# Shaping a minibinder against a sigma-70 factor

The target is a sigma-70 family RNA polymerase sigma factor from Streptosporangiales, or possibly one domain of it. Its site is a mostly helical surface that mixes nonpolar and charged side chains, and a 63-residue minibinder starts with its first helix lying across it.

Target sequence: MRGENSEPEDDVERFTAIYRRHHGKVLGYALTHDRRGAAEDIVNETFLTAWRKLDQVPADDALPWLLATARRHRLKQRDAGRRHESIASRLAELGDEGAARVRDTGDVVAERDAGLAAFATLSERDAELLVLSAWYGLTANQAATVLGCSSATYFVRLHRARKRLERALRGGGSGGSAPAFHAATLEGQHG

Starting binder sequence: MSEIDYLVKFLVILAIIAYNGGDLDESSQKQAEDAYEYFKDRPSSLAKVLATLIEKLKKEKDE

All structures and binding outcomes here are computed predictions, not measurements. Each trial edits the current lead, the best binder up to that point.

## Helix 1 and its surroundings

Trial 1. What do I13A and L46I do to the starting design?

Prediction: The pair is expected to enhance affinity and is carried forward. Binder A13 still touches target W135 despite its smaller size. In helix 3, binder I46 keeps the contact with target E111 and adds target F181. Isoleucine's branching may fit that aromatic neighbour better, though neither edit is tested alone.

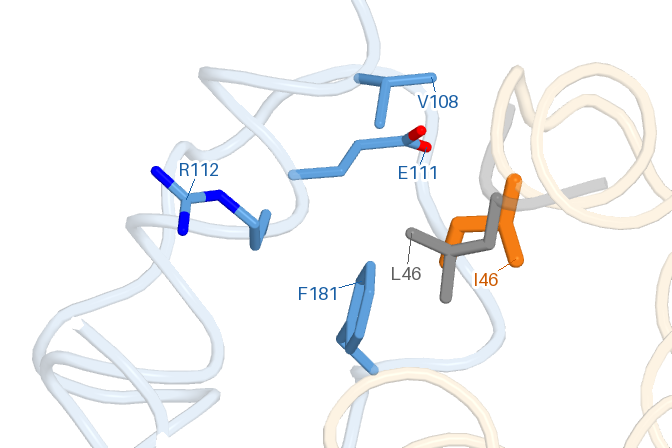
L46I beside target V108, E111, R112 and F181, with the old side chain gray, the new one orange and target residues blue. Only one of the repeated predictions is pictured each time, with dashes for its possible hydrogen bonds; the text goes by what most predictions agree on, which may be fewer bonds.

Trial 2. How does the current lead respond to D5S, A15E and Y38R?

Prediction: Predicted binding is far weaker, and the edits are dropped. No reliable bound arrangement emerges. Binder D5 gives up a salt bridge to target R162, and A15E puts a charge where alanine meets target L94. Either could be costly, while binder Y38 has no consistent target contact to lose.

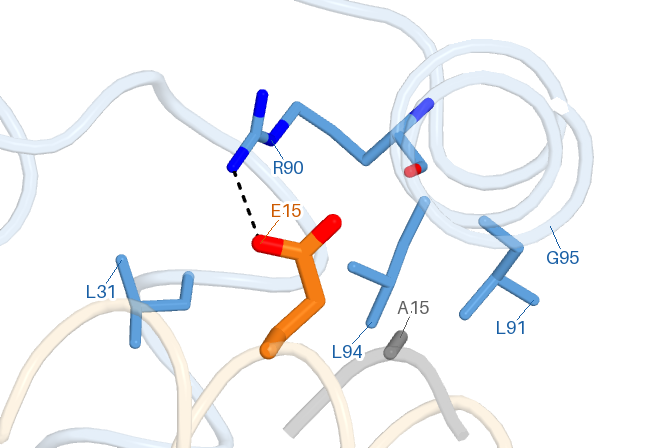
A15E among target L31, R90, L91 and L94.

Trial 3. What follows from I4D with A13S?

Prediction: The pair is predicted to be severely damaging and is discarded. The binder finds no convincing placement. In the current lead, I4 rests against target L165 and E166, and A13 against target W135. Both edits make nonpolar contacts polar, and the aspartate may also repel target E166.

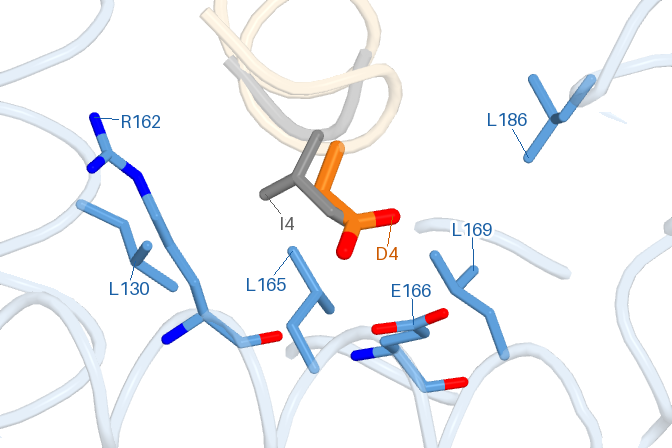
I4D near target R162, L165, E166 and L169.

Trial 4. What is the effect of V12T and Y19N?

Prediction: The predicted effect is positive, so both edits stay. Binder T12, close to valine in shape, retains target V131 and W135. Where binder Y19 simply leans on target L27, L31 and R36, N19 hydrogen-bonds to target R90 and the backbone of target L31, D34 and R36, the last through its own backbone. This network plausibly helps, but the binder also shifts, bringing its L11 onto target F119.

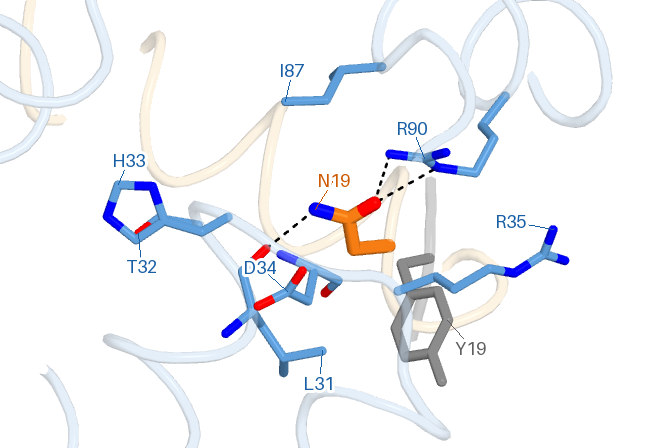
Y19N with target L31, D34, R35 and R90, the old binder overlaid on the new pose.

Trial 5. How does I17T fare alone?

Prediction: It is predicted to be beneficial and joins the current lead. Binder I17 only grazes target L91 and L94, and T17 grazes just the latter. Elsewhere, binder S27 gains a hydrogen bond to the backbone of target G24, while binder S44 and S45 lose theirs to target E111. These contacts do not clearly explain the gain.

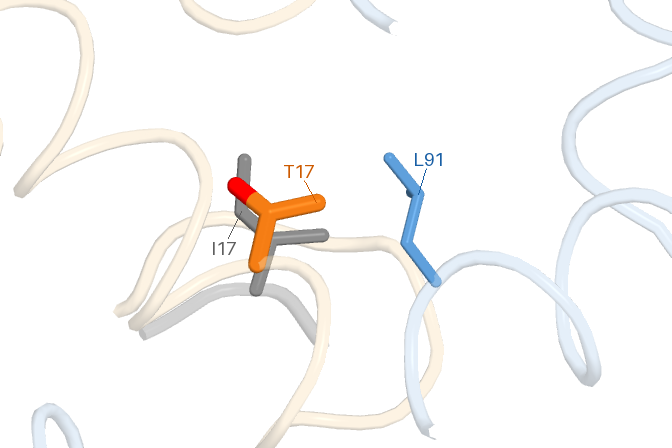
I17T next to target L91.

## Helices 2 and 3 alongside helix 1

Trial 6. What happens with S28A and V49A together?

Prediction: They are expected to reduce affinity, and neither is kept. Binder A28 still meets target W135, but A49 hardly reaches target V108, which the valine sits against, and the binder moves. Lost nonpolar bulk or the missing serine hydroxyl could be responsible.

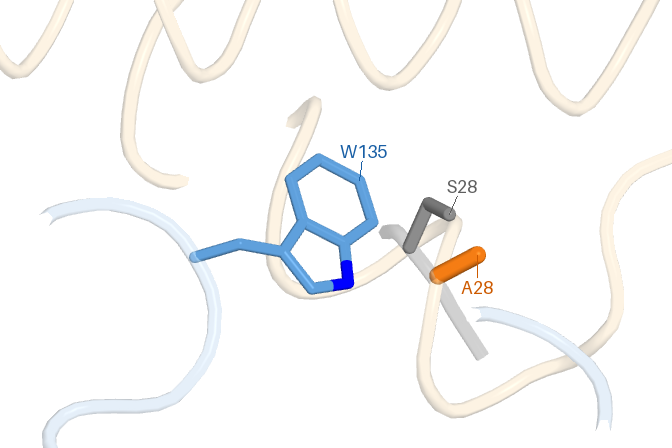
S28A beside target W135.

Trial 7. What comes of combining L7I, S27F and L53Y?

Prediction: Predicted binding is stronger, and all three enter the current lead. Binder I7 adds target L169 to its contact with target F181. Binder F27 trades serine's hydrogen bond to the target G24 backbone for packing against target K25, W135 and Y136. Binder Y53 reaches target L91, G95 and R112, hydrogen-bonding to the arginine, where leucine has no regular partner. The rings seem to cover unused surface, though the credit cannot be divided.

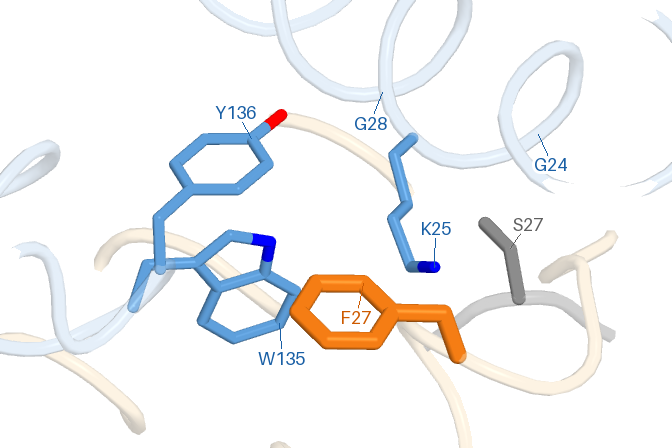
S27F with target G24, K25, W135 and Y136.

Trial 8. Where do S45P and T52E leave the design?

Prediction: The predicted effect is negative, so the current lead stands. Binder P45 touches target D107 and E111, as serine does. Binder E52 turns a marginal contact into packing against target V102 and a salt bridge with target R103. However, binder L11 leaves target L116 and binder L14 leaves target L91, losses that may outweigh the new charge pair.

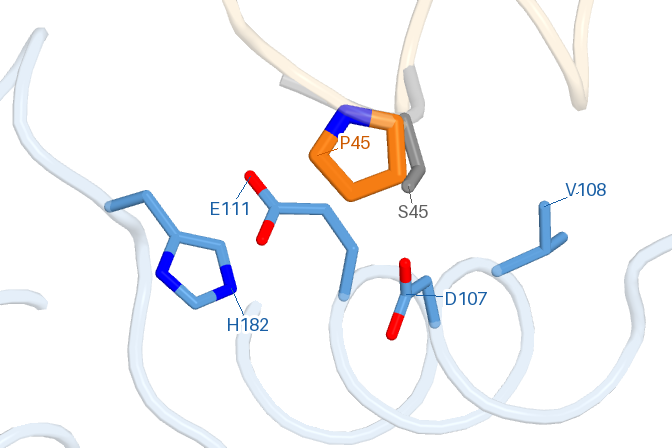
S45P near target D107, V108, E111 and H182.

Trial 9. What about A18E, V49A and T52E?

Prediction: This set is predicted to be strongly deleterious and is rejected. In a shifted pose, binder E18 lies against target L94 instead of target R90 and L91. Binder A49 loses target R112 and only brushes target V108, while binder E52 finds no lasting partner. The hydrogen bond from binder Y53 to target R112 also disappears, so several losses may add up.

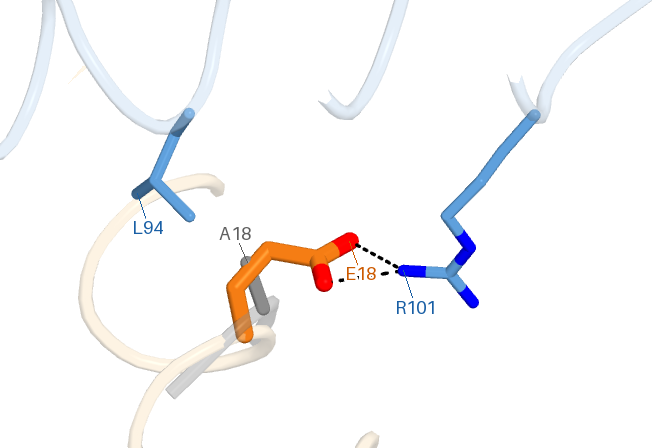
A18E with target L94 and R101, the old binder overlaid on the new pose.

## The middle of helix 1

Trial 10. How do K9S and F10R affect the complex?

Prediction: They are expected to reduce affinity sharply and are not adopted. The model cannot place this binder with confidence. In the current lead, K9 lies along target A134 and W135, and F10 skims target F181. Serine may be too short to replace lysine's hydrocarbon stretch, and arginine might disturb the binder's own packing.

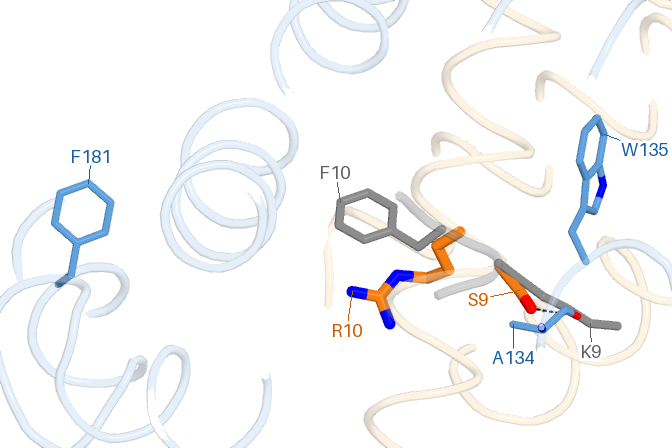
K9S and F10R beside target A134, W135 and F181.

Trial 11. What results from L11Y paired with A18E?

Prediction: Predicted binding is weaker, leaving the current lead unchanged. Binder Y11 keeps leucine's contacts with target G115, L116 and F119, adds target L91 and hydrogen-bonds to the target R112 backbone. Yet binder E18 again moves to target L94, and binder Y53 again loses its hydrogen bond. The recurrence points toward A18E without isolating it.

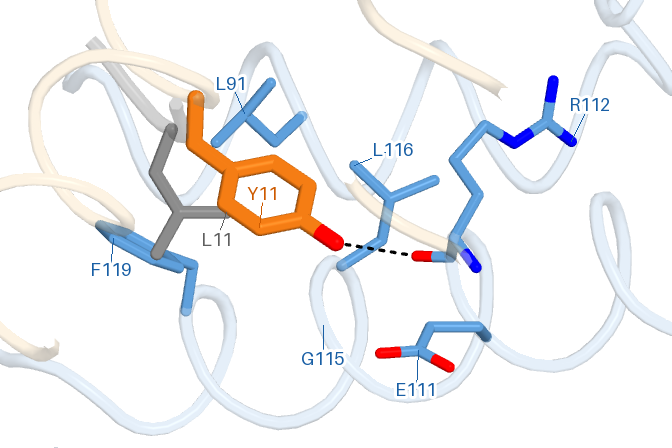
L11Y among target L91, R112, G115, L116 and F119.

Trial 12. How does the design fare with A18D and Q31L?

Prediction: The predicted effect is strongly negative, and both are dropped. Binder D18 forms a salt bridge with target R90, but loses target L91 and sits near the like charge of target E97. Binder L31 touches target W135, as glutamine does, while binder Y53 loses its bond to target R112. Repulsion and disturbed neighbours may cost more than the bridge returns.

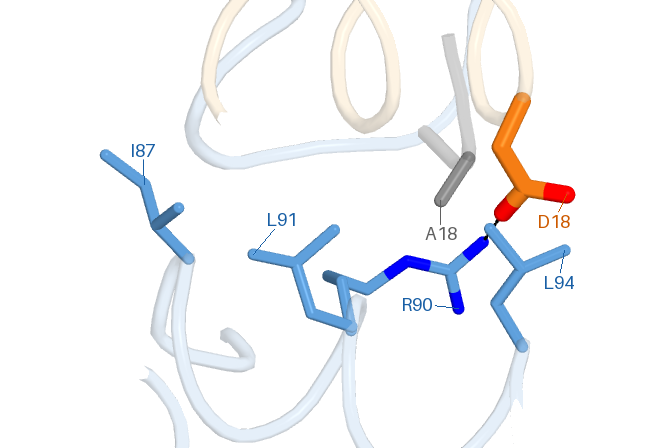
A18D near target I87, R90, L91 and L94.

Trial 13. What do K9L, L11T and I16L do together?

Prediction: They are predicted to be highly damaging and are set aside. Binder L9 and L16 keep the same target partners as the residues they replace. Binder T11 holds target F119 and picks up target L91, but loses target G115 and L116. A short polar residue in this nonpolar patch is the likeliest cause, although the other edits may contribute.

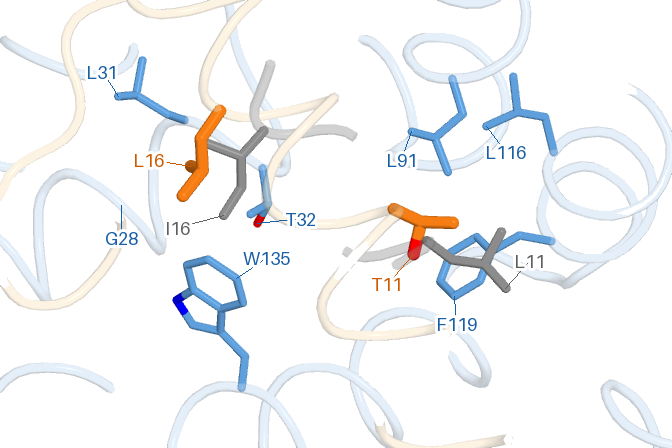
I16L and L11T with target L31, T32, L116, F119 and W135.

## The loops and flanking contacts

Trial 14. What does S45P do by itself?

Prediction: It is predicted to be neutral, and the current lead keeps serine. Binder P45 preserves the contacts with target D107 and E111 and adds target H182, while binder K48 gains a salt bridge to target D107, all without clear benefit. This suggests that the loss in trial 8 comes from T52E or the combination.

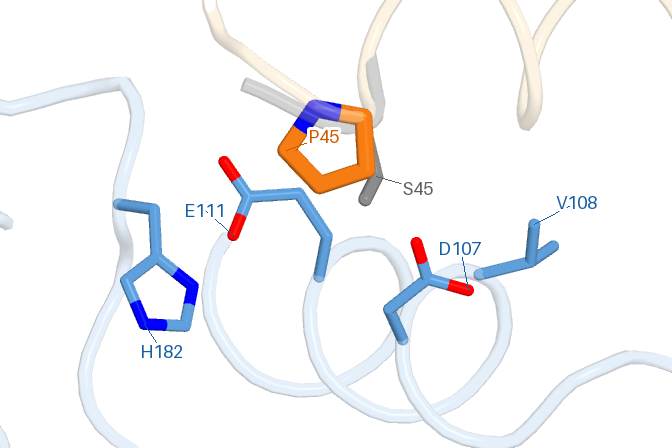
S45P beside target D107, V108, E111 and H182.

Trial 15. And S28A by itself?

Prediction: This edit is predicted to be deleterious, so serine stays. Either residue touches target W135, but with alanine, binder L11 loses target L116 and the contacts of binder S45 rearrange. Together with trial 6, this suggests that the hydroxyl matters, although its direct target contact does not show why.

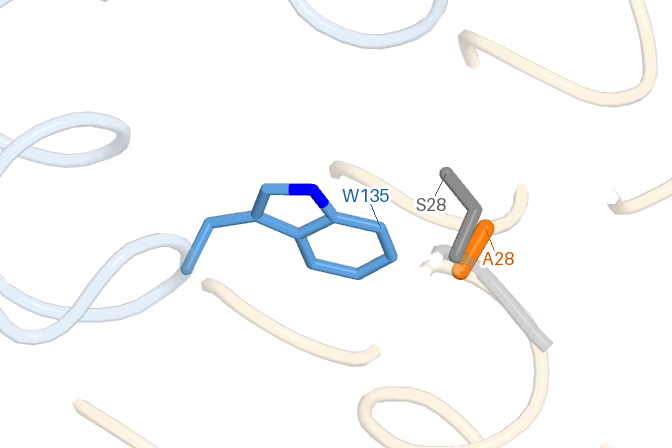
S28A next to target W135.

Trial 16. What is the outcome of G21I with F27K?

Prediction: Predicted binding is much weaker, and neither edit is retained. No dependable pose is found. Lysine removes the ring that lies against target K25, W135 and Y136, and may repel the first of these. Binder G21 makes only glancing contact with target R36 and L94, but its loop may need glycine's flexibility.

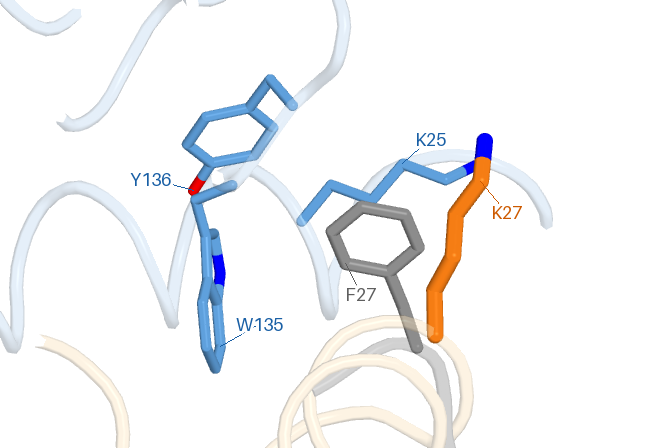
F27K with target K25, W135 and Y136, the variant overlaid on the earlier design's pose.

Trial 17. How do D25L and F27M compare with the current lead?

Prediction: They are expected to reduce affinity greatly and are discarded. The binder shifts, its L25 loses aspartate's contact with target G24, and its M27 holds none of phenylalanine's partners. Nonpolar character alone may not replace a flat ring, though the loop edit could share the blame.

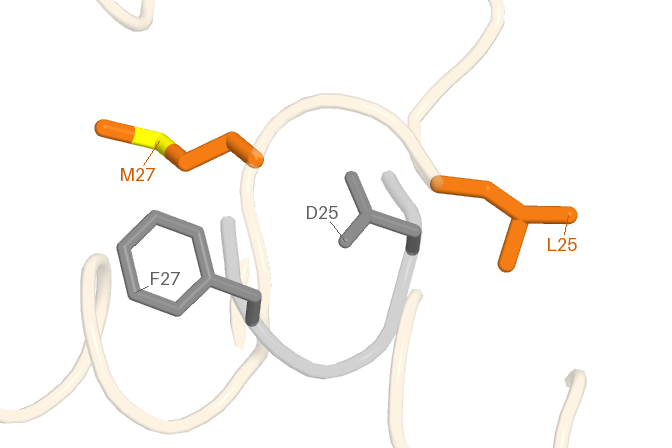
F27M and D25L, the old binder overlaid on the new pose.

Trial 18. What does A18E do alone?

Prediction: The predicted effect is negative, and alanine remains. Binder E18 exchanges target R90 and L91 for target L94, and binder Y53 loses both its packing and its hydrogen bond with target R112. That bond vanishes in every variant with an acid at binder position 18, suggesting that the larger, charged residue unsettles its neighbours. A18E could thus explain trial 11, while the greater loss in trial 9 probably involves the accompanying edits.

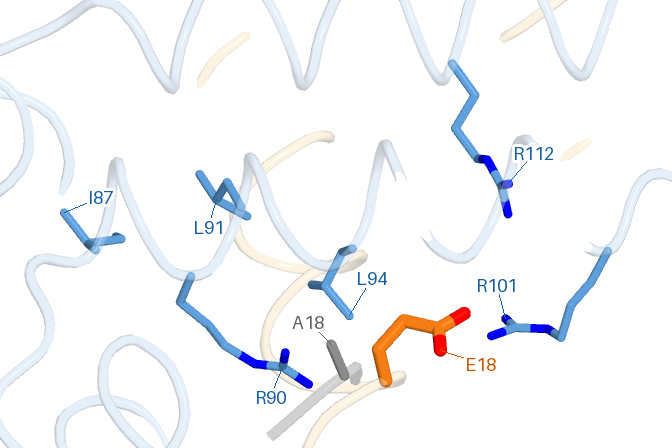
A18E among target R90, L91, L94 and R112.

## The whole interface

The best design is the one from trial 7, carrying L7I, V12T, I13A, I17T, Y19N, S27F, L46I and L53Y. Its interface is modelled with confidence, and its predicted binding is far stronger than that of the starting design.

Final binder sequence: MSEIDYIVKFLTALAITANNGGDLDEFSQKQAEDAYEYFKDRPSSIAKVLATYIEKLKKEKDE

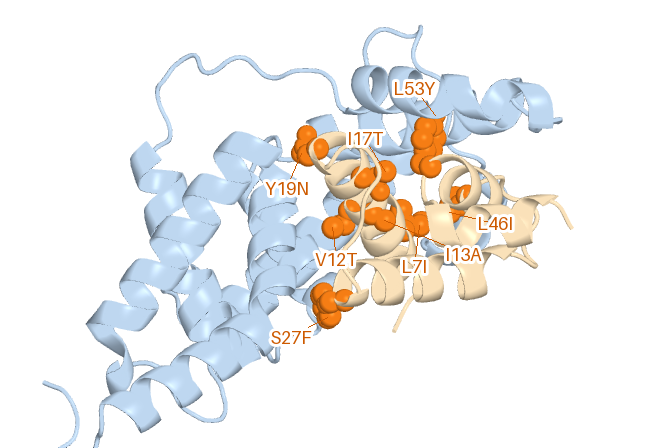
The final complex, with the target pale blue, the binder pale orange and side chains that differ from the start as orange spheres.

The predictions favor a largely nonpolar face on helix 1, with binder I4, I7, V8, L11, L14 and I16 covering target leucines and phenylalanines. Polar contacts bracket this face: binder D5 pairs with target R162, and binder N19 hydrogen-bonds to target R90 and the backbone around target L31.

Around target W135, they favor a long side chain at binder position 9, compact ones at 12 and 13, an aromatic ring at 27 and serine at 28. On helix 3, they favor branched I46 and V49, with Y53 reaching target R112. Threonine is preferred to isoleucine at binder position 17. Most of these preferences are inferred from grouped edits.

The predictions disfavor acids at binder position 18 and alanine at 28. Less directly, they argue against acids at binder positions 4, 15 and 52, shorter side chains at 11 and 49, and loss of the ring at 27. They tend to favor preserving the existing packing over adding a salt bridge at its expense.